Mutational analysis of a nanobody against an AIR9-like A9 domain

The target was an AIR9-like A9 domain-containing protein from Malpighiales.

Target sequence, possibly one domain of the protein: MCHAKSVVEDDPLPAIVGLQIIGTAKPGKEVCATGYCTNGTTSCKFAWLRGSDVSSMDYVEGADKASYEITEDDINMYLAVEVKPIDSRARQGQAERIFANDRRKINHQV

Starting nanobody, numbered sequentially: QVQLVESGGGLVQAGGSLRLSCAASGSFLSLFLMGWYRQAPGKQRELVAAISIDGSAIYADSVKGRFTLSRDNAKNTVYLQMNSLKPEDTAVYYCNVGQTPKYWGQGTQVTVSS

Co-folded model of the target and the binder:
């Protein structure tokens, strides 16, 4: 006998699918998180992270928008965004994280 | 299954203004990103402006300071206010939802004469 039910919930938590970063990842330019809202997501919380090592990132203070302006403080650093989906009942889904610049450090604009 | 309806294009003299709108409908109610791309004859489609679910926006350098993007999340509608138009802005403007060319509108022609 098959297991009685798939555990696919009738009321799944909000989720983001296909998280990406668009825009030019150079100092003086802007990047923006993008993706698809699913499972009733109505808003998102954003946090940007930066670090010299992909395994050890720190949150950038005050960077809580979908868009991020790259500055000289980002040079020679990895940059990532973390996105937490939220639905109309204020339930939070799993945070998703992705690196800017194809997981390469931000370069000088020469 | 997303449907996009662009409107507001037309012929305008240099220095003039136009306001484009794009209404999205379909199975994705809360669109993460909405934006405008444009394509001039013989050129590749390029990003003009995009606005995220939180209202933050990015702009191509060539339009910064002249174009303003806004969105109404309740209506899944995005608006592009284009001021100080130049002949170089002449193109078909396409609305898009998401970061890839998965859902495109039919486009609206913007022609800026000198």
């Amino acid at each position: 006998m098959c297991h009685a039910k798939s555990v696919v919930e009738d009321d799944p938590l909000p989720a983001i699918v296909g998280l990406q970063i668009i825009g030019t990842a150079k100092p003086g330019k802007e990047v923006c998180a993008t993706g698809y809202c699913t499972n009733g997501t109505t808003s998102c919380k954003f946090a940007w992270l930066r670090g010299s090592d992909v395994s050890s990132m720190d949150y950038v203070e005050g960077a809580d928008k979908a868009s991020y302006e790259i500055t000289e403080d980002d040079i020679n650093m990895y940059l990532a965004v973390e996105v937490k989906p939220i639905d109309s009942r204020a339930r939070q889904g799993q945070a998703e994280r992705i690196f800017a610049n194809d997981r390469r450090k931000i370069n000088h604009q020469v | 299954q997303v449907q996009l309806v662009e409107s507001g294009g037309g012929l305008v003299q240099a220095g003039g203004s136009l306001r484009l709108s794009c209404a999205a409908s379909g199975s994705f109610l809360s669109l993460f990103l909405m934006g405008w791309y444009r394509q001039a004859p013989g050129k590749q489609r390029e990003l003009v402006a995009a606005i995220s679910i939180d209202g933050s926006a990015i702009y191509a350098d060539s339009v910064k300071g002249r174009f303003t993007l806004s969105r109404d999340n309740a209506k899944n509608t995005v608006y592009l206010q284009m001021n100080s138009l130049k002949p170089e802005d002449t193109a078909v403007y396409y609305c898009n939802v998401g970061q890839t060319p998965k859902y495109w509108g039919q486009g609206t022609q913007v022609t800026v004469s000198s």

All structures and binding effects described here were model predictions, and experiments might show otherwise.

The first trial combined F28D, I58V and G98R, and ranked far lower than the starting design. In the binder's CDR2, Ile58 had rested against target Ile22, Glu30, Val31 and Cys32, while Phe28 in CDR1 and Gly98 in CDR3 only grazed the target. Shortening Ile58 may have loosened this packing, but the variant could not be placed reliably, so the cause remained uncertain. The starting sequence stayed as the working design.

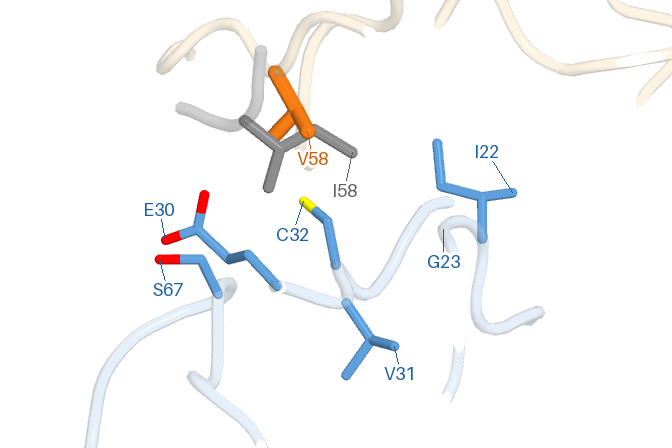
I58V near target Ile22, Glu30, Val31 and Cys32, with the old side chain gray, the new one orange and target residues blue. Here and below, any dashes link polar atoms that lie close in one sampled model; the text goes by what most predictions agree on, which may be fewer bonds.

Trial 2 introduced S30G, S56G and A57S, which were predicted to destabilize the complex greatly. Binder Ser30 and Ser56 had formed hydrogen bonds to the target backbone at Thr41 and Ser67, respectively, whereas Ala57 was peripheral. No dependable structure emerged, though losing two hydroxyls and making both loops more flexible were plausible costs.

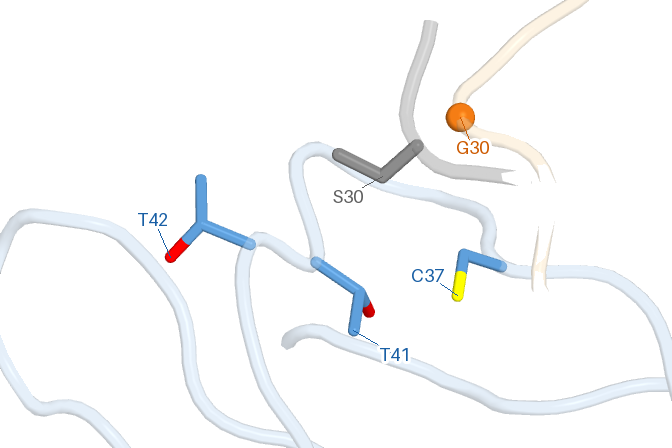
S30G beside target Cys37, Thr41 and Thr42.

With L29S and L31I in trial 3, the modelled interaction became much stronger. Neither CDR1 leucine had held a steady contact. The new Ser29 settled against target Gly40, while Ile31 remained unengaged. A small polar residue may have fitted this target loop better, although an indirect effect of Ile31 could not be excluded. Both mutations entered the working design.

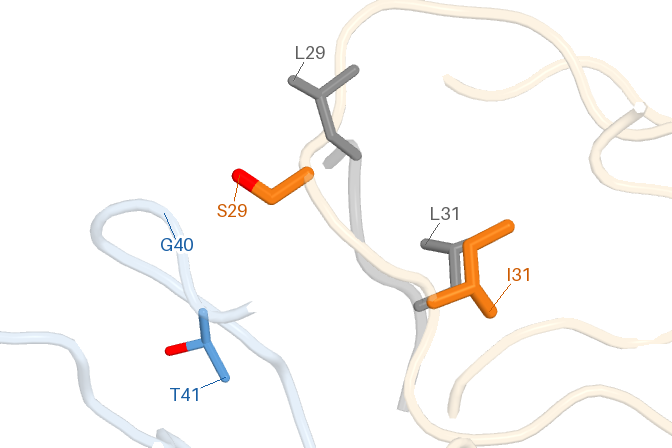
L29S and L31I with target Gly40 and Thr41.

Trial 4 paired G98N with P101K in CDR3 and was predicted to boost binding. Neither position had previously made a lasting contact; afterwards, Asn98 brushed target Thr34 and Gly35, and Lys101 still made none. Such light contact hardly explained the gain, which may have reflected altered loop shape. Both were carried forward.

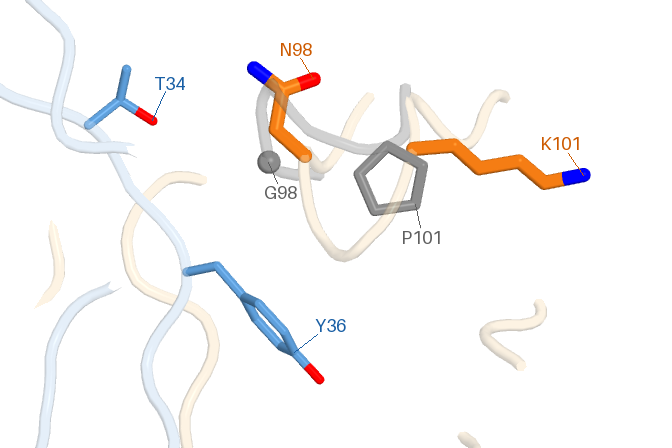
G98N and P101K with target Thr34 and Tyr36.

The variant in trial 5, carrying F32Y and I58M, was predicted to bind far worse than the working design. Binder Phe32 had been the most extensively packed residue, lying among target Ile16, Ala33, Thr34, Gly35, Cys37, Phe46 and Val83. A tyrosine hydroxyl would probably be hard to accommodate in this largely nonpolar pocket, and methionine might fit the Ile58 site less snugly. Without a credible binding geometry, neither explanation could be checked.

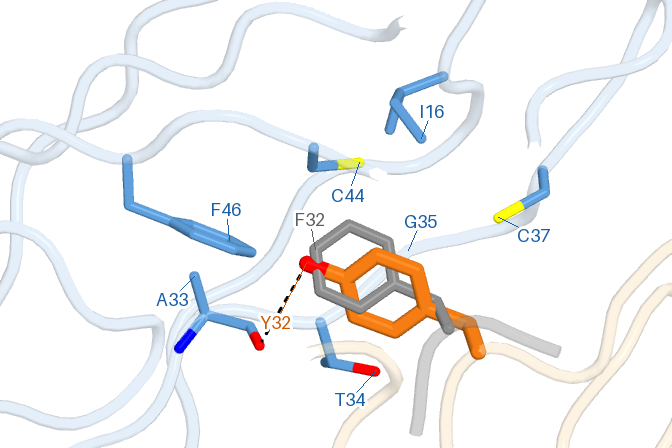
F32Y among target Ile16, Ala33, Thr34, Gly35, Cys37 and Phe46.

In trial 6, S29N, L33F and S56N sharply weakened the modelled interaction. Binder residue 29, which by then lay against target Cys37 and Thr38, moved to Thr42. Phe33 kept the leucine's contacts with target Ile22 and Thr34. Asn56 formed a hydrogen bond to target Ser67 but lacked the serine's bonds to the backbone of Ala66 and Ser67. Binder Phe32 also exchanged target Val83 for Cys44, and the salt bridge from framework Lys64 to target Glu30 disappeared. The larger side chains may together have unsettled the fit.

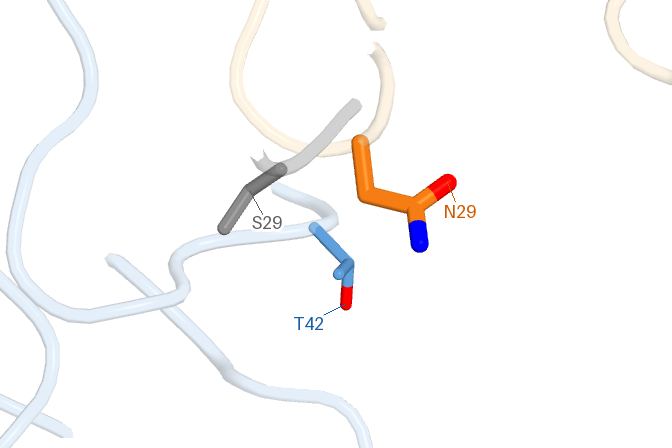
S29N near target Thr42, with the old binder superimposed on the new pose.

D54A and Q99W, tested in trial 7, ranked much lower. Binder Asp54 had lain against target Phe46 and made a hydrogen bond to the Ala66 backbone, which an alanine side chain cannot do. Binder Gln99 had contacted target Tyr36, where tryptophan may have been too bulky. The variant had no well-defined placement, leaving both explanations tentative.

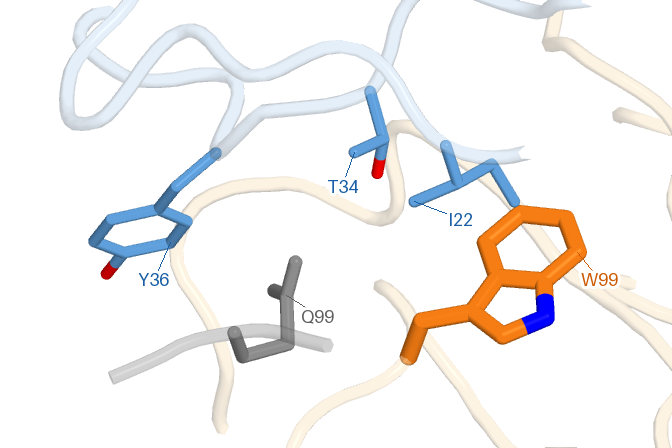
Q99W with target Ile22, Thr34 and Tyr36, the variant overlaid on the earlier design's pose.

Trial 8 brought together S29N, Q99G and T100S, and was predicted to stabilize the complex. Asn29 retained the contacts with target Cys37 and Thr38 and added a hydrogen bond to the Gly40 backbone. The smaller Gly99 and Ser100 gave up close packing against target Tyr36, but the backbones of binder Asn98 and Tyr59 now bonded to target Thr34 and Glu30, respectively. Binder Ile58 also reached target Val31, while Ile53 eased away from Phe46. Trimming CDR3 may have let the binder seat more closely. All three mutations joined the working design, showing that Asn29 itself was acceptable and that the loss in trial 6 probably depended on its companions.

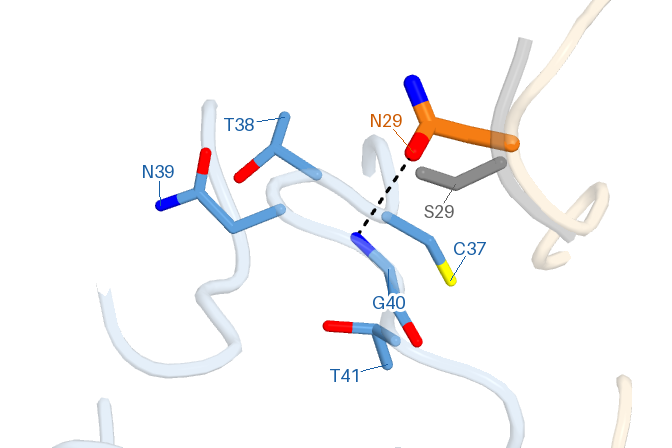
S29N alongside the target segment from Cys37 to Thr41.

Trial 9 made L33K and N98L, and predicted binding was greatly diminished. Binder Leu33 had covered target Ile22 and Thr34, a patch probably ill suited to a charged lysine. Binder Asn98 had lain along target Gly35 and Tyr36; its hydrogen bond used the backbone, so leucine need not have broken it directly. No reliable complex was obtained to distinguish the two effects.

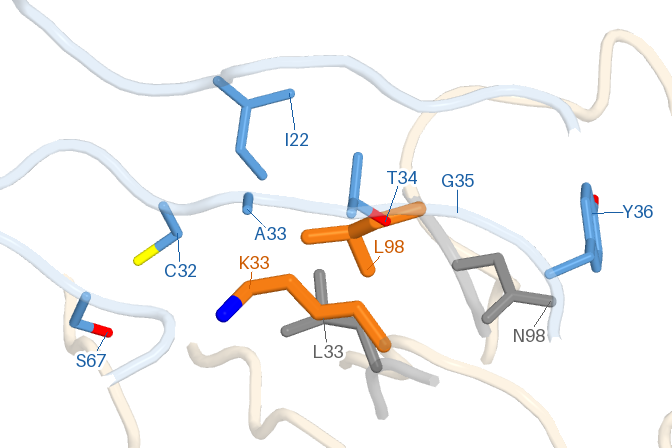
L33K and N98L near target Ile22, Thr34, Gly35 and Tyr36.

The modelled interaction grew much weaker with S30A and F32L in trial 10. Ala30 lost the serine's hydrogen bond to target Thr41. Leu32 still touched target Ala33, Thr34, Gly35 and Phe46 but no longer reached Ile16, Cys37 or Val83. New backbone hydrogen bonds from CDR1 to target Gly35 and Cys37 evidently did not compensate. An underfilled pocket was a likely cause, though the missing hydroxyl could also have contributed.

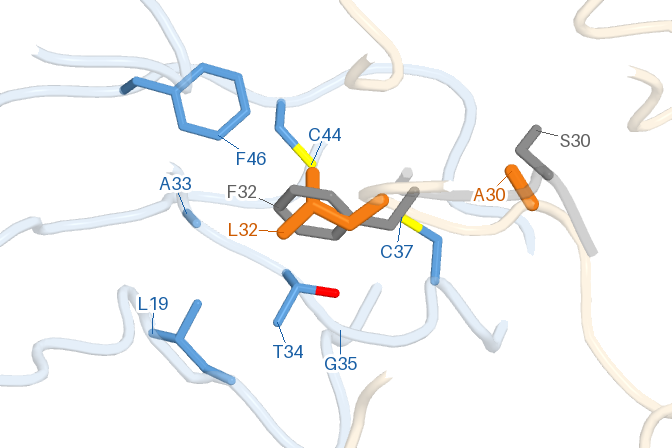
F32L and S30A with target Ala33, Thr34, Gly35, Cys37 and Phe46.

Trial 11, comprising D54Y, I58R and N98T, was predicted to destabilize the complex severely. It replaced the compact aspartate bonded to target Ala66 with a large ring, put a charge against target Ile22 and Val31, and introduced a branched side chain beside target Gly35. Any of these could have been responsible, since the variant found no convincing position on the target.

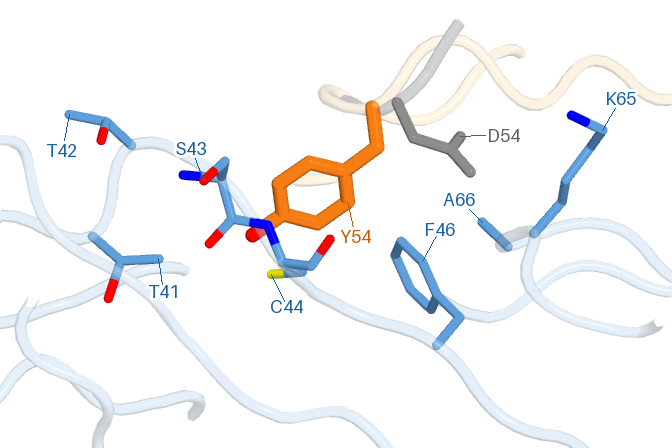
D54Y near target Phe46, Lys65 and Ala66, the variant overlaid on the earlier design's pose.

For trial 12, the mutations were N29Y, S56G and S100R, and the design ranked far lower. Tyr29 and Arg100 both gained packing against target Tyr36, but the hydrogen bond to target Gly40 was lost. Gly56 gave up the serine's bonds to target Ala66 and Ser67, and the salt bridge to target Glu30 broke again. The added surface contact apparently could not replace these polar interactions.

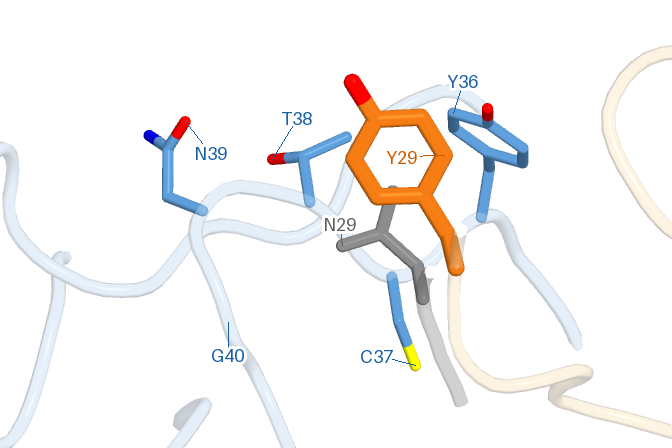
N29Y beside target Tyr36, Cys37, Thr38 and Gly40.

Trial 13 placed S52G and D54G in CDR2, giving a variant predicted to bind much worse. Binder Ser52 had only skimmed target Cys32, Ala33, Phe46 and Ala66. Removing the Asp54 side chain, with its bond to Ala66, and loosening the loop were both possible causes, but the predicted placement was too uncertain to show which mattered.

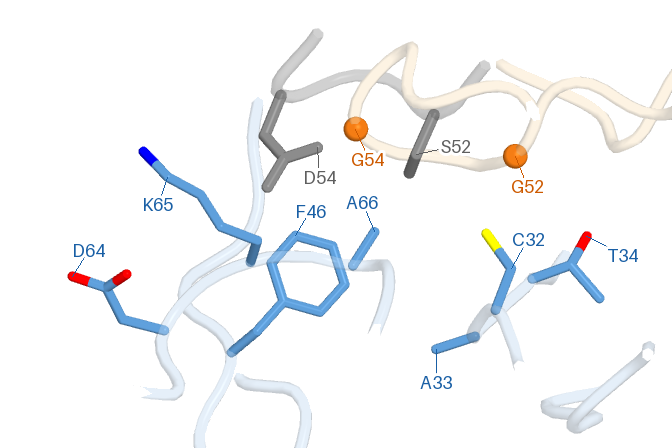
D54G and S52G with target Cys32, Ala33, Phe46 and Ala66.

Y59P and S100P followed in trial 14 and markedly diminished predicted binding. Binder Tyr59 had bonded through its backbone to target Glu30, whereas Ser100 lay only loosely against target Tyr36. Proline lacks an amide hydrogen and restricts backbone shape, so it may have disrupted that bond or distorted CDR3. No trustworthy structure resulted.

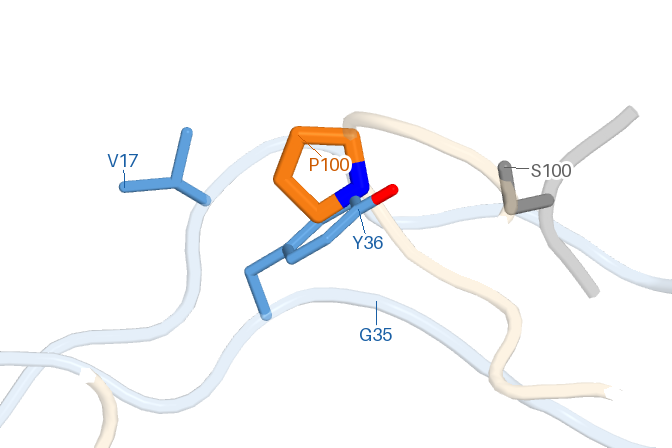
S100P near target Gly35 and Tyr36, the variant overlaid on the earlier design's pose.

In trial 15, L33Y, S56G and A57G left the modelled interaction far weaker. Tyr33 contacted target Cys32 and Thr34 but lost Ile22, and neither glycine held a steady contact. The binder shifted, bringing its Val2 and Phe28 against target Tyr36 while losing the Ser30 hydrogen bond and the packing of Asp54 on target Phe46. A bulkier residue 33 and a less anchored CDR2 could each have encouraged this movement.

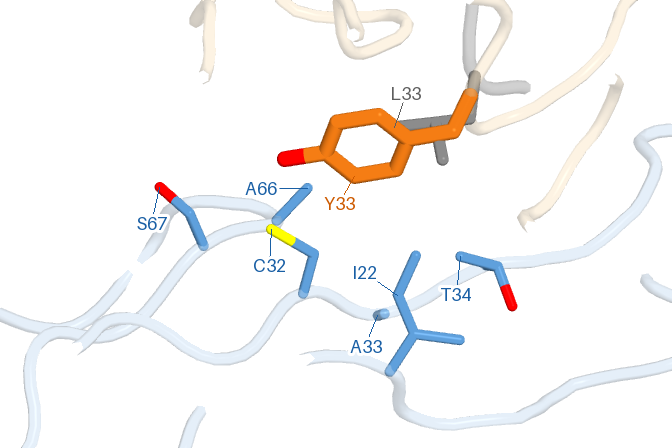
L33Y with target Ile22, Cys32, Ala33 and Thr34.

Trial 16 combined S52R and I53L, and ranked much lower. Both original residues had touched the target only lightly. Arg52 formed a salt bridge with target Glu30, while Leu53 lost steady contact. The binder again moved, breaking the hydrogen bonds from its Ser30 and Ser56 to the target backbone at Thr41 and Ser67. Accommodating the long arginine may have cost more than the salt bridge returned.

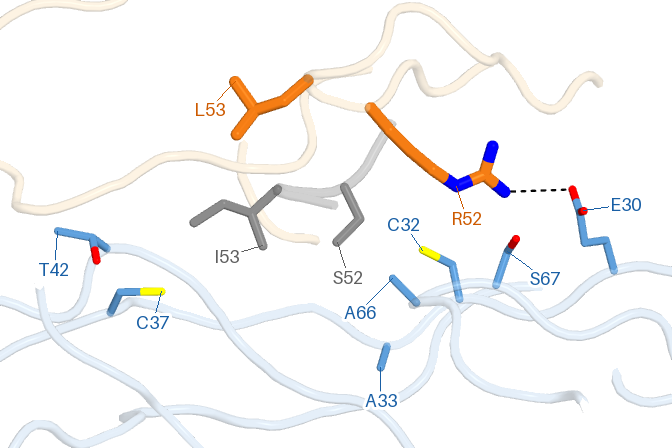
S52R and I53L with target Glu30, Cys32, Cys37 and Thr42.

Trial 17 paired I53F with D54A and was predicted to destabilize the complex substantially. Binder Ile53 had sat loosely near target Cys37, Thr42, Ser43, Cys44 and Phe46, where a ring may not have fitted, and alanine again removed the side chain bonded to target Ala66. The variant could not be positioned with confidence. Every replacement of Asp54 had accompanied a large loss, although none was tested alone.

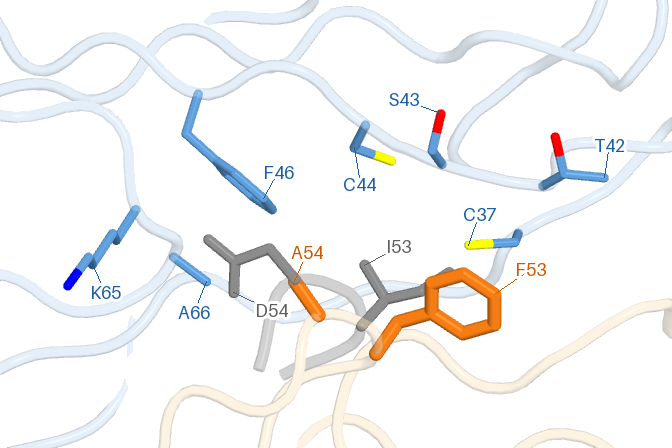
I53F and D54A near target Thr42, Cys44, Phe46 and Ala66.

The best design overall came from trial 8. It carried L29N, L31I, G98N, Q99G, T100S and P101K relative to the start, ranked far higher than that sequence, and had a confidently predicted interface.

Final sequence: QVQLVESGGGLVQAGGSLRLSCAASGSFNSIFLMGWYRQAPGKQRELVAAISIDGSAIYADSVKGRFTLSRDNAKNTVYLQMNSLKPEDTAVYYCNVNGSKKYWGQGTQVTVSS

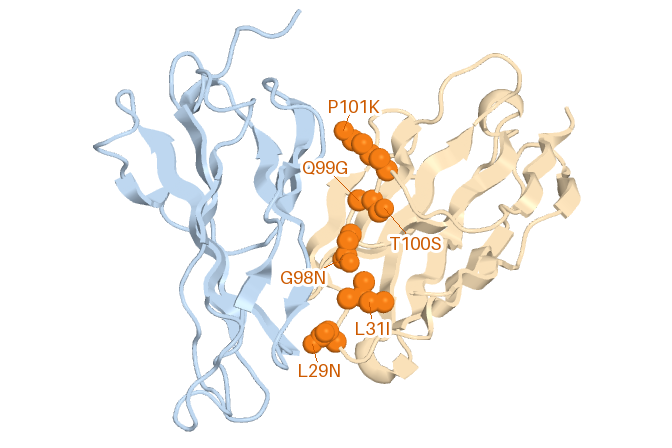
The final complex, with the target pale blue, the binder pale orange and side chains that differ from the start as orange spheres.

Because mutations were always made in groups, preferences at single positions remained inferences. The predictions favored a nonpolar core on the binder: Phe32 filling the target pocket lined by Ile16, Cys37, Phe46 and Val83, with aliphatic Leu33 and Ile58 against target Ile22. Around it, they favored short polar side chains bonded to the target backbone, namely Asn29 to Gly40, Ser30 to Thr41, Asp54 to Ala66, and Ser56 to Ala66 and Ser67. Binder Tyr59 and Asn98 added backbone hydrogen bonds, with small residues at 99 and 100, while framework Asp61 and Lys64 complemented target Lys29 and Glu30. The models argued against resizing or charging the core, stripping the hydrogen-bonding side chains, placing glycine or proline in the contacting stretch of CDR2, and adding bulk at the rim merely to gain contact.